The target is SpoIIID, a bacterial DNA-binding protein that regulates genes during sporulation; the sequence may be one domain of it.

Target sequence: MQDYIEQRVVEIGKYILATRATVRQVARFFGVSKSTVHKDVTDRLPRINQKMAKEVKKVLEHNKAERHLRGGEATRQKFLRLRQKST

The binder is a nanobody, a single antibody domain that meets its target mainly through three loops, CDR1, CDR2 and CDR3.

Starting binder sequence: QVQLQESGGGLVQAGGSLRLSCAASGSISGPSLITWYRQAPGKQREWVATMNSKGGTFYASSVEGRFTLSRDNAKNTVYLQMNSLKPEDTAVYYCNLFRGLVDYWGQGTQVTVSS

The two are predicted to dock like this:
Amino acid sequence: MQDYIEQRVVEIGKYILATRATVRQVARFFGVSKSTVHKDVTDRLPRINQKMAKEVKKVLEHNKAERHLRGGEATRQKFLRLRQKST
Amino acid sequence: QVQLQESGGGLVQAGGSLRLSCAASGSISGPSLITWYRQAPGKQREWVATMNSKGGTFYASSVEGRFTLSRDNAKNTVYLQMNSLKPEDTAVYYCNLFRGLVDYWGQGTQVTVSS
């Protein structure tokens, strides 16, 4: 594996752990595609540092859960607005 | 082997400014991640700010708008400009360089912000 690829993969992992950044934010910061970030953290990072990969996975799963929770809240707020209008 | 030396810490009143330096004994150009952390007594180390090799920066929300990272590759030095300092910024500040799959750490510099 190229040294700069391994360096980038571990940089991405460390950045996610430090910042709690989403895949989209990581892609923007590192100037790579979201699919590259996914491959780096799901395929490449475990082969370099399995412990870090597991911790990164937890952060990404937490971020995904927060997005679903916020989506549910947004739907709930929309429903509440509809009730107000219909009364 | 890279050695890092932080400097520029000290005592400052709230609302004041300090500029921290992180001087490297070797080149800091090329693929690298430079990060400032801080640690107050009895607390976990906290991420402050990160700079990539292309000069992109990202800041913790608690310091965004007040702290600015910069670098001088010719001097192998990274700077953290800290403005509008608050007592909550009191900590030992550490510079980390991640390069060649190795973390390099400085010894830290104390920043104390009095009210």

Residues are numbered sequentially along each chain. All structures and outcomes here come from a structure prediction model; no assay has measured any binding.

Where does the starting binder sit? In the model it lies against target helices, over a surface that mixes nonpolar residues (Val10, Ala18, Phe29, Phe30) with polar or charged ones (Glu6, Gln7, Glu11, Lys14, Tyr15, Thr19). CDR1 offers Leu33, which packs against Glu11 and Phe30. In CDR2, the Asn52 side chain hydrogen-bonds to the backbone of Phe29, and Phe58 covers Tyr15, Thr19 and Phe29. In CDR3, Phe98 and Leu101 pack against the first helix, the backbones of Phe98, Gly100 and Leu101 hydrogen-bond to Gln7, and Asp103 forms a salt bridge with Lys14. Framework Trp47 rests on Ala18 and Thr19.

## Round 1: Phe58→Trp + Arg99→Gln

Phe58 in CDR2 packs against target Tyr15, Thr19 and Phe29, while Arg99 in CDR3 makes only slight contact with Gln7. What happens with a larger aromatic at 58 and an uncharged side chain at 99?

Prediction: The double mutant comes out far behind, so the working design remains the starting binder. The model no longer settles on a reliable placement. Tryptophan's extra bulk may not fit where phenylalanine did, though the pair leaves each mutation's share unknown.

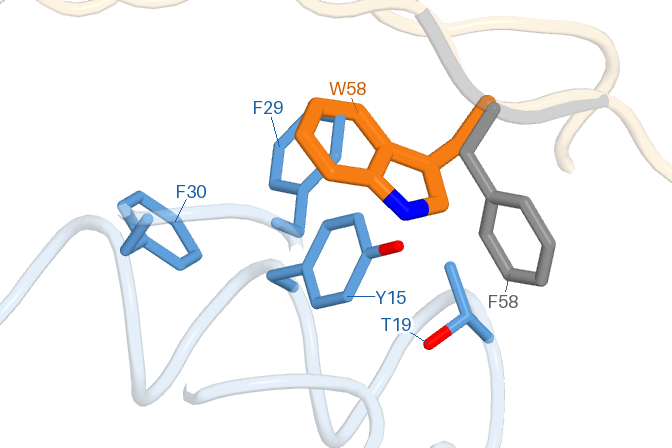
Phe58→Trp near target Tyr15, Thr19, Phe29 and Phe30, with the old side chain gray, the new one orange and the target's residues blue. These views use one predicted model apiece and draw its polar contacts as dashes; only those that persist from model to model count as bonds in the text.

## Round 2: Thr50→Ile + Gly56→Ser

Both CDR2 residues lie at the edge of the contact: Thr50 grazes Tyr15 and Phe29, and Gly56 grazes Phe29. Do larger side chains change the picture?

Prediction: This pair is predicted to bind more tightly, and the working design now carries Ile50 and Ser56. Ile50 packs against Tyr15 and Thr19, and Ser56 against Phe29. The pose shifts too: Leu33 gains Lys14 and Tyr15, while Phe98 gives up its backbone hydrogen bond to Gln7. Isoleucine's larger nonpolar surface probably helps, but the two mutations are not separated.

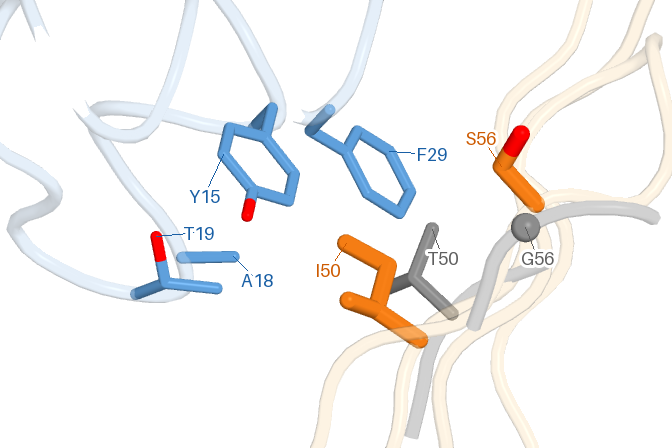
Thr50→Ile and Gly56→Ser near target Tyr15, Ala18, Thr19 and Phe29.

## Round 3: Pro31→Gly + Thr57→Tyr + Asp103→Gly

Pro31 in CDR1 packs against Gln7, Thr57 in CDR2 brushes Phe29, and Asp103 in CDR3 pairs with Lys14. Can all three change together?

Prediction: Binding is predicted to weaken greatly, and the working design is unchanged. No trustworthy placement emerges. Glycine has no charge to offer Lys14, so losing the salt bridge is a plausible contributor, but three mutations at once prevent a firm assignment.

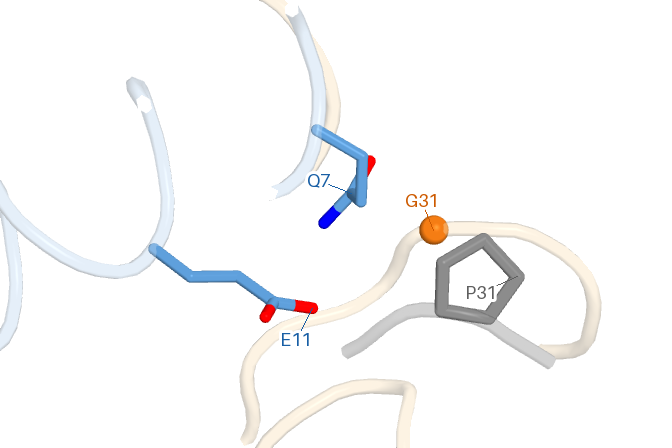
Pro31→Gly near target Gln7 and Glu11.

## Round 4: Pro31→Val + Thr57→Gln

The same CDR1 and CDR2 positions change again, this time with Asp103 left alone. Does the contact of Pro31 with Gln7 matter?

Prediction: The result is level with the working design, which is kept. Val31 has no lasting contact with the target, and Gln57 still only brushes Phe29. Ser32 gains hydrogen bonds to Gln7 and Glu11, while Leu33 loses Tyr15, Ile50 loses Thr19 and Asn52 loses Phe30. These gains and losses may roughly cancel.

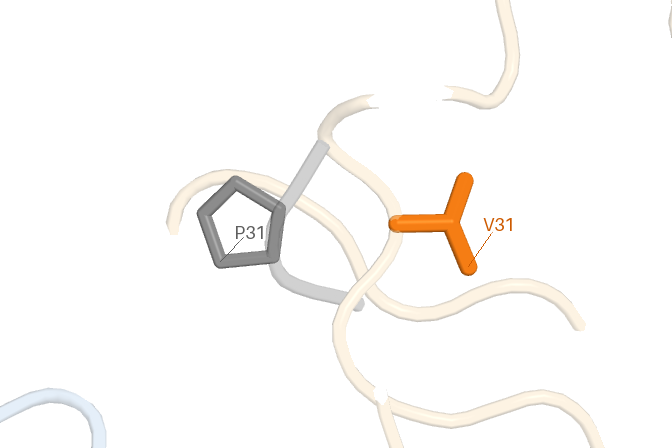
Pro31→Val, with no target residue close enough to be drawn.

## Round 5: Leu101→Ile + Asp103→His

In CDR3, Leu101 packs against Val10 and Asp103 holds its salt bridge with Lys14. Can a differently shaped nonpolar residue and a histidine take over?

Prediction: The variant falls far behind in the prediction, leaving the working design as it was. The binder adopts a different pose, with Ile101 against Phe29 and His103 only grazing Glu11. Histidine lacks aspartate's negative charge, which probably costs the pairing with Lys14; the part played by Ile101 is unclear.

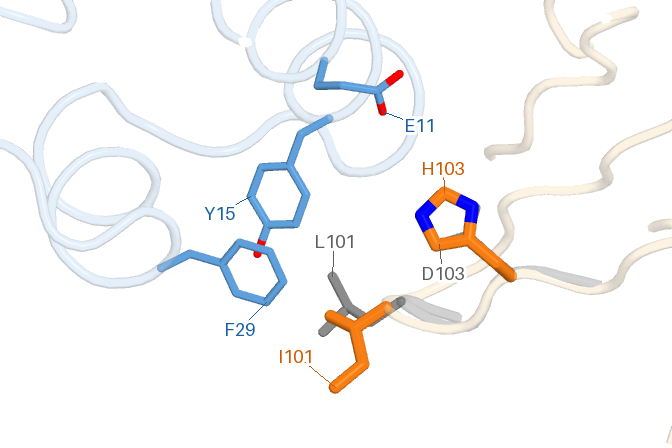
Leu101→Ile and Asp103→His near target Glu11, Tyr15 and Phe29.

## Round 6: Ile50→Lys + Ser56→Ile

Ile50 packs against Tyr15 and Thr19, and Ser56 against Phe29. What if 50 becomes charged while 56 becomes nonpolar?

Prediction: The pair is predicted to bind much more weakly, so Ile50 and Ser56 stay. The model finds no dependable pose. A positive charge is a poor substitute for isoleucine's nonpolar packing, which may explain the drop, but the effect of Ile56 cannot be read from this pair.

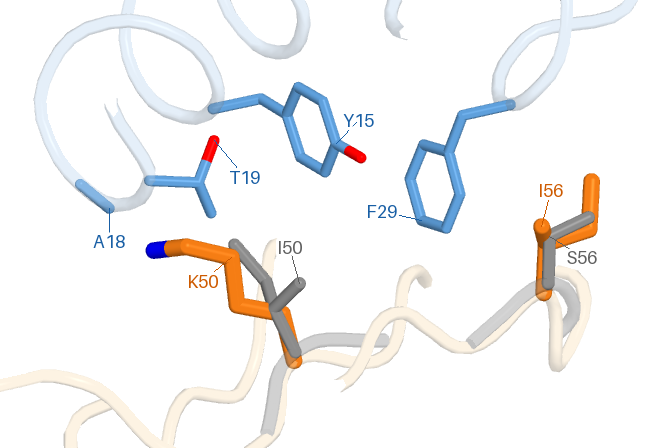
Ile50→Lys and Ser56→Ile near target Tyr15, Ala18, Thr19 and Phe29.

## Round 7: Leu33→Gly + Lys54→Ser + Ser56→Thr

Leu33 in CDR1 packs against Lys14 and Tyr15. In CDR2, Lys54 hydrogen-bonds to target Tyr4 and Ser56 packs against Phe29. Can the interface accept three changes here?

Prediction: It comes out far behind, and none of the three is carried forward. The placement becomes unreliable. Glycine removes the whole leucine side chain, a likely loss of packing, although the Lys54 and Ser56 changes may contribute.

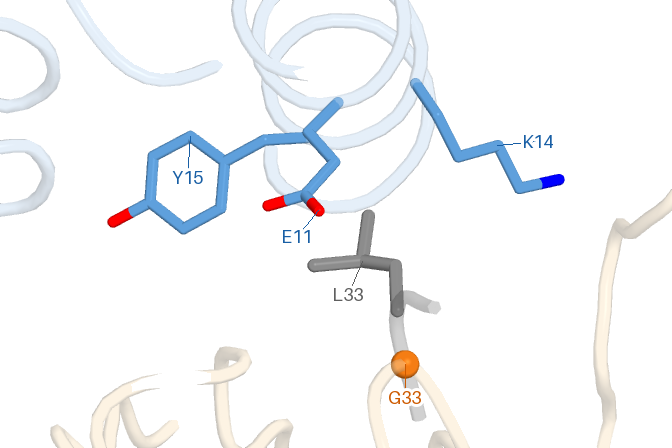
Leu33→Gly near target Glu11, Lys14 and Tyr15.

## Round 8: Ser53→Ile + Phe98→Tyr

Ser53 in CDR2 hydrogen-bonds to Glu11, and Phe98 in CDR3 packs against Val10, Lys14 and Met52. What do a nonpolar 53 and a hydroxyl-bearing 98 do?

Prediction: Binding is predicted to weaken sharply, and the working design stands. No pose can be trusted. Isoleucine's side chain cannot form the hydrogen bond that serine's does, which is one possible reason; this round alone cannot say whether Tyr98 also matters.

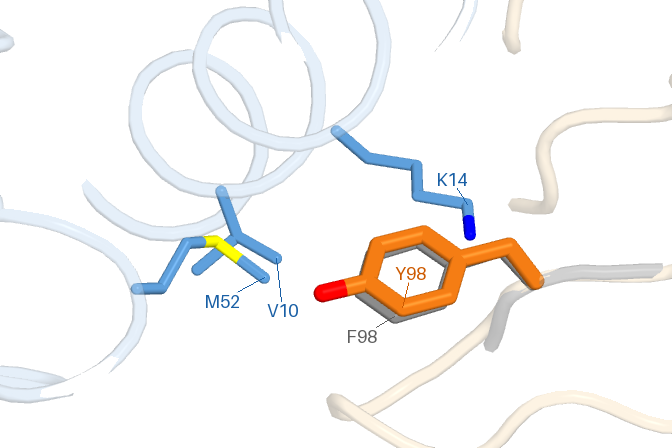
Phe98→Tyr near target Val10, Lys14 and Met52.

## Round 9: Pro31→Tyr + Leu101→Met

Pro31 packs against Gln7 and Leu101 against Val10. Does a large aromatic in CDR1, paired with a flexible nonpolar residue in CDR3, alter the balance?

Prediction: There is no real difference, so the working design is retained. Tyr31 has no lasting target contact, whereas Met101 keeps Val10 and adds Asn49 and Met52. Methionine is nonpolar like leucine, which fits the even result.

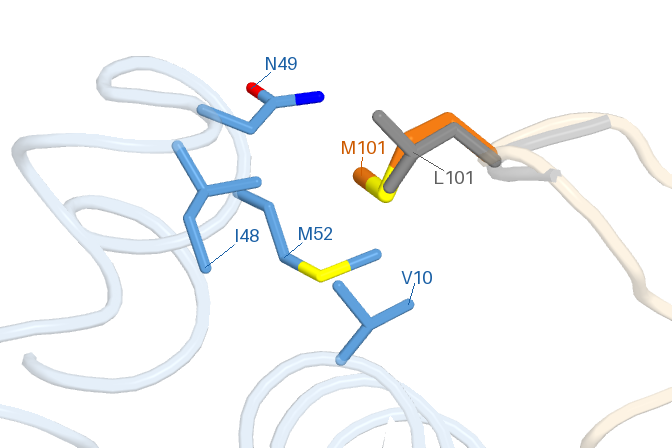
Leu101→Met near target Val10, Ile48, Asn49 and Met52.

## Round 10: Ser56→Tyr + Asp103→His

Ser56 packs against Phe29, and Asp103 is paired with Lys14. Can an aromatic at 56 offset histidine at 103?

Prediction: The variant is predicted to bind far more weakly, and both original residues stay. The model gives no reliable arrangement. The loss of aspartate's negative charge beside Lys14 is again a reasonable suspect, though Tyr56 is not cleared.

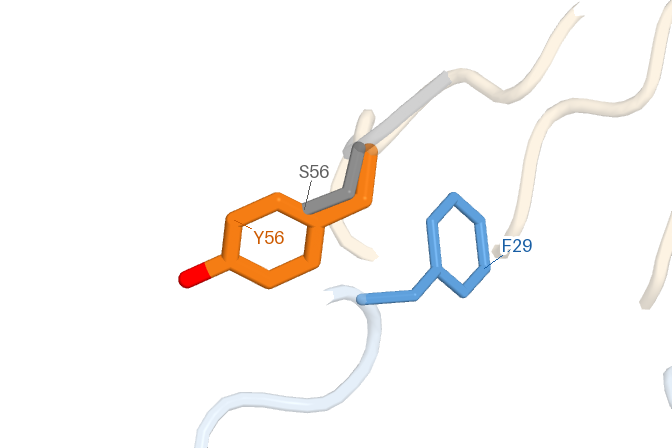
Ser56→Tyr near target Phe29.

## Round 11: Leu33→His + Asp103→Asn

Leu33 packs against Lys14 and Tyr15, while Asp103 forms the salt bridge with Lys14. Will a polar ring and an uncharged relative of aspartate serve instead?

Prediction: This version lands far behind in the prediction, and the working design does not change. Its placement is not dependable. Asparagine is close to aspartate in size but has no charge, so it cannot keep the salt bridge; histidine's polarity at 33 may also hurt.

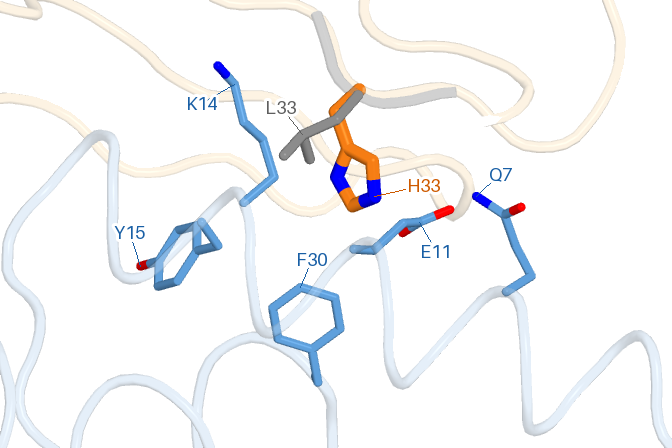
Leu33→His near target Gln7, Glu11, Lys14, Tyr15 and Phe30.

## Round 12: Phe58→Tyr + Phe98→Leu

Phe58 packs against Tyr15 and Phe29, and Phe98 against Val10, Lys14 and Met52. Does either place need phenylalanine itself?

Prediction: The two designs are about equal, so both phenylalanines stay for now. Tyr58 touches Tyr15, Thr19 and Phe29. Leu98 packs against Val10, Glu11 and Lys14, and its backbone hydrogen-bonds to Gln7. Asn96 gains a hydrogen bond to Lys14, while Leu33 loses Tyr15 and Ile50 loses Thr19. Both replacements keep sizeable nonpolar surface, which may be why little changes.

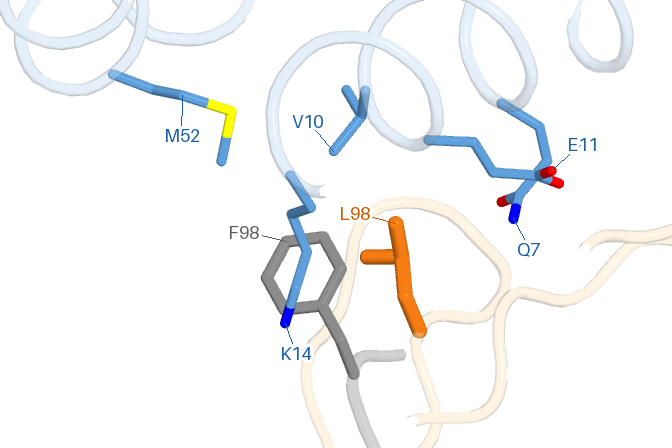
Phe98→Leu near target Gln7, Val10, Glu11, Lys14 and Met52.

## Round 13: Ile50→Asp + Leu101→Tyr

Ile50 packs against Tyr15 and Thr19, and Leu101 against Val10. What follows from a negative charge in CDR2 and an aromatic in CDR3?

Prediction: Binding is predicted to be much weaker, and the mutations are dropped. The model cannot place the binder with confidence. Aspartate is small and charged, so it probably cannot replace isoleucine's nonpolar packing, but Tyr101 may share the blame.

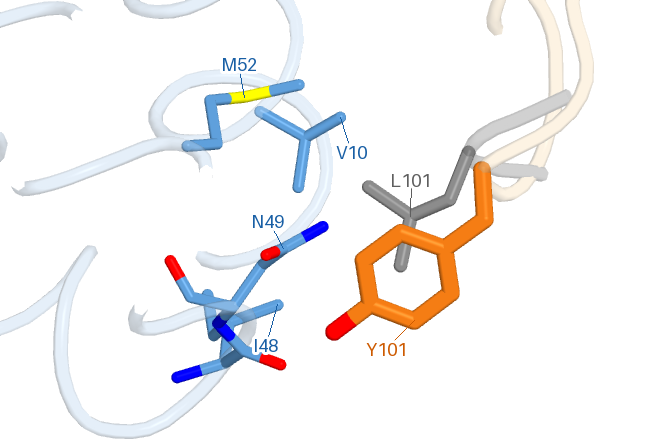
Leu101→Tyr near target Val10, Ile48, Asn49 and Met52.

## Round 14: Phe58→Gln + Phe98→Tyr

Phe58 packs against Tyr15 and Phe29, and Phe98 against Val10, Lys14 and Met52. How does the design respond to a polar 58 and a tyrosine at 98?

Prediction: The pair comes out ahead, and the working design now has Gln58 and Tyr98. Gln58 hydrogen-bonds to Tyr15 and still packs against Phe29, while Tyr98 keeps all three of its predecessor's contacts. Leu101 gains Ile48, and Ile50 loses Thr19. The added hydrogen bond may help, though the mutations are not tested apart. Tyr98 is evidently tolerated here, which makes Ser53→Ile the stronger suspect in round 8.

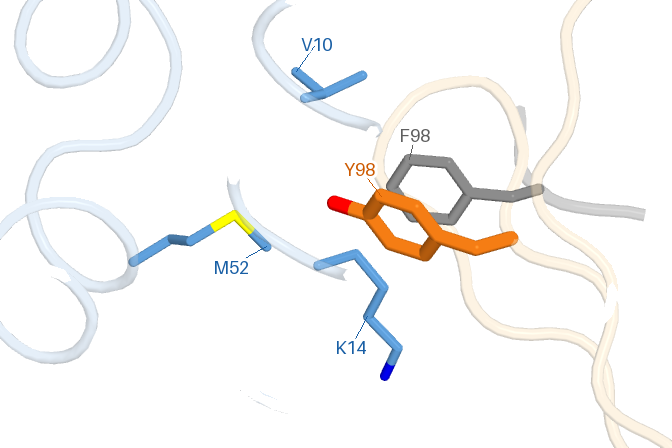
Phe98→Tyr near target Val10, Lys14 and Met52.

## Round 15: Tyr59→His + Tyr98→Glu + Leu101→Gly

Tyr59 in CDR2 has no lasting target contact. Tyr98 packs against Val10, Lys14 and Met52, and Leu101 against Val10 and Ile48. How much of this CDR3 surface can go?

Prediction: The triple mutant is predicted to bind more weakly, and the working design holds. Glu98 keeps only Lys14, Gly101 just grazes Val10, and His59 still has no steady contact. Less nonpolar surface in CDR3 is the likely reason, shared between 98 and 101.

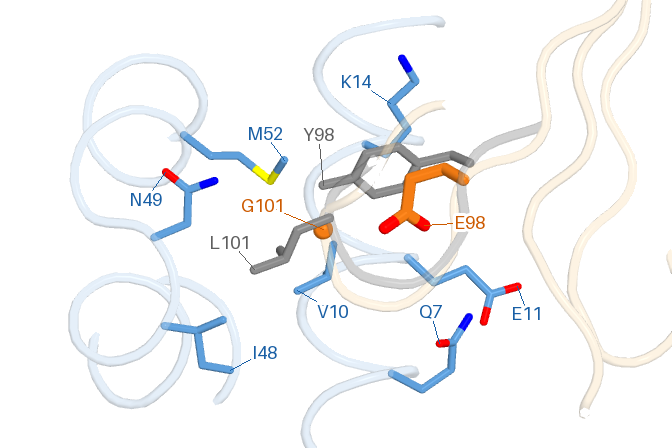
Tyr98→Glu and Leu101→Gly near target Gln7, Val10, Glu11, Lys14, Ile48, Asn49 and Met52.

## Round 16: Ile50→Leu + Ser56→His

Ile50 packs against Tyr15, and Ser56 against Phe29. Do a close relative of isoleucine and a larger polar ring suit CDR2?

Prediction: The variant comes out behind, so Ile50 and Ser56 remain. Yet Leu50 touches both Tyr15 and Phe29, His56 packs against Phe29 and its side chain hydrogen-bonds to that residue's backbone, and Leu33 gains Glu11. The contacts do not explain this result.

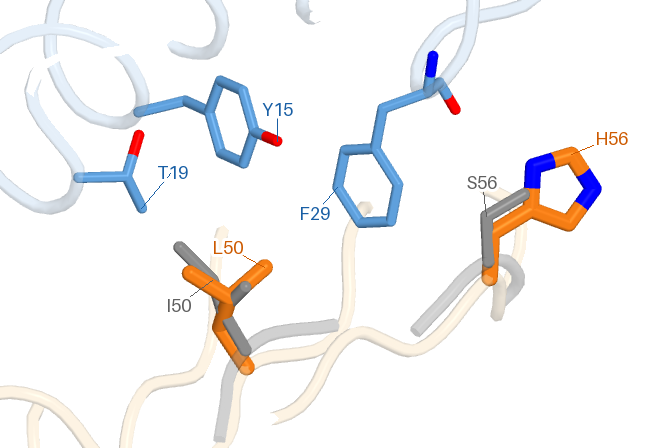
Ile50→Leu and Ser56→His near target Tyr15, Thr19 and Phe29.

## Round 17: Ser56→Ile + Tyr98→Phe + Gly100→Arg

Ser56 packs against Phe29, Tyr98 covers Val10, Lys14 and Met52, and Gly100 has no lasting contact. What if 56 turns nonpolar, 98 returns to phenylalanine and 100 gains a long charged side chain?

Prediction: The trio is predicted to strengthen binding, and the working design takes on Ile56, Phe98 and Arg100. Ile56 still packs against Phe29. Phe98 packs against Gln7, Val10, Glu11 and Lys14, and the backbones of Phe98, Arg100 and Leu101 all hydrogen-bond to Gln7. Leu33 gains Glu11 but loses Tyr15, and Leu101 gains Glu6. Those backbone bonds may account for much of the gain, but no single mutation can claim it.

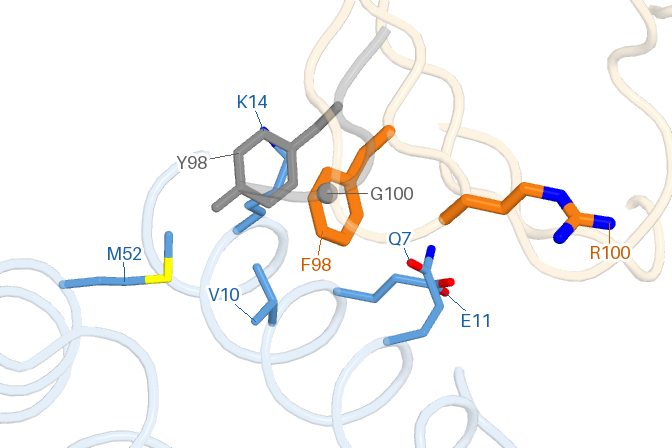
Tyr98→Phe and Gly100→Arg near target Gln7, Val10, Glu11, Lys14 and Met52.

## Round 18: Leu33→Ala + Asn52→Leu + Leu101→Gly

Leu33 packs against Glu11. The Asn52 side chain hydrogen-bonds to the backbone of Phe29, and Leu101 packs against Glu6 and Gln7. Can these be trimmed or made nonpolar?

Prediction: It ends up far behind in the prediction, and the working design is untouched. The pose shifts: Ala33 meets Lys14, Leu52 meets Glu11 and Phe29, and the backbone of Gly101 bonds to Asn49. Gln58 loses its bond to Tyr15, and Phe98 its bond to Gln7. Leucine's side chain cannot replace asparagine's hydrogen bond, a probable part of the loss, alongside the two smaller residues.

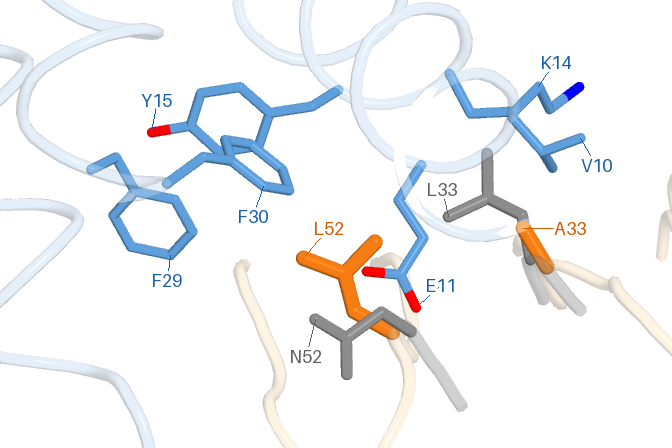
Leu33→Ala and Asn52→Leu near target Val10, Glu11, Lys14, Tyr15, Phe29 and Phe30.

## Round 19: Pro31→Ile + Gln58→Phe

Pro31 now only grazes Gln7 and Glu11, while Gln58 hydrogen-bonds to Tyr15 and packs against it. Does restoring phenylalanine at 58 suit the updated CDR3?

Prediction: The pair is predicted to weaken binding by a wide margin, and the working design stays. Phe58 packs against Tyr15 and Phe29 but, lacking a polar group, cannot keep glutamine's hydrogen bond. Ile31 has no steady contact. The backbone bonds from Phe98 and Arg100 to Gln7 also disappear, for reasons the two mutations do not make plain.

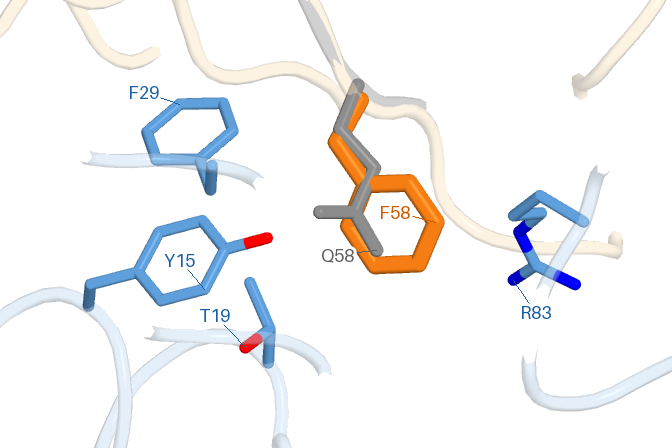
Gln58→Phe near target Tyr15, Thr19, Phe29 and Arg83.

## The design after the last round

The best design is the one set in round 17. It differs from the starting binder by Thr50→Ile, Gly56→Ile, Phe58→Gln and Gly100→Arg, and is predicted to bind far more tightly.

Final binder sequence: QVQLQESGGGLVQAGGSLRLSCAASGSISGPSLITWYRQAPGKQREWVAIMNSKGITQYASSVEGRFTLSRDNAKNTVYLQMNSLKPEDTAVYYCNLFRRLVDYWGQGTQVTVSS

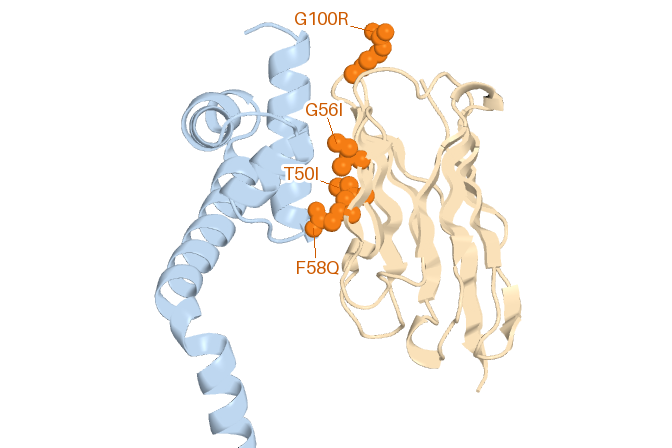
The whole final complex, target pale blue and binder pale orange, with the side chains that differ from the start as orange spheres.

## What this target wants from a binder

The predictions favor a nonpolar CDR2 patch facing Tyr15 and Phe29. Isoleucine at 50 is the best residue tried; lysine and aspartate there accompany large losses, and leucine a plain one. Position 56 accepts isoleucine in the final design, although the same residue sits in a failed pair with Lys50. At 58, glutamine can both pack and hydrogen-bond to Tyr15, tyrosine holds level in an earlier background, and tryptophan appears in a far weaker pair. Asn52, which bonds to the backbone of Phe29, is best kept.

In CDR3, position 98 wants a sizeable, largely nonpolar side chain against Val10 and Lys14: phenylalanine, tyrosine and leucine all appear in designs that hold level or improve, while glutamate appears in a weaker one. Leucine or methionine suits 101, and glycine looks poor in both of its trials. Backbone hydrogen bonds to Gln7 accompany the best design, so loop shape probably matters as well as side chains.

The clearest warning concerns Asp103. Glycine, histidine (twice) and asparagine all come with large predicted losses, consistent with a need for negative charge opposite Lys14, even though other mutations are present each time. Leu33 also looks worth keeping, since glycine, histidine and alanine all feature in much weaker variants. Position 31 seems more permissive, with valine and tyrosine making little difference. Because every round combines mutations, these remain preferences of the model, best checked one residue at a time.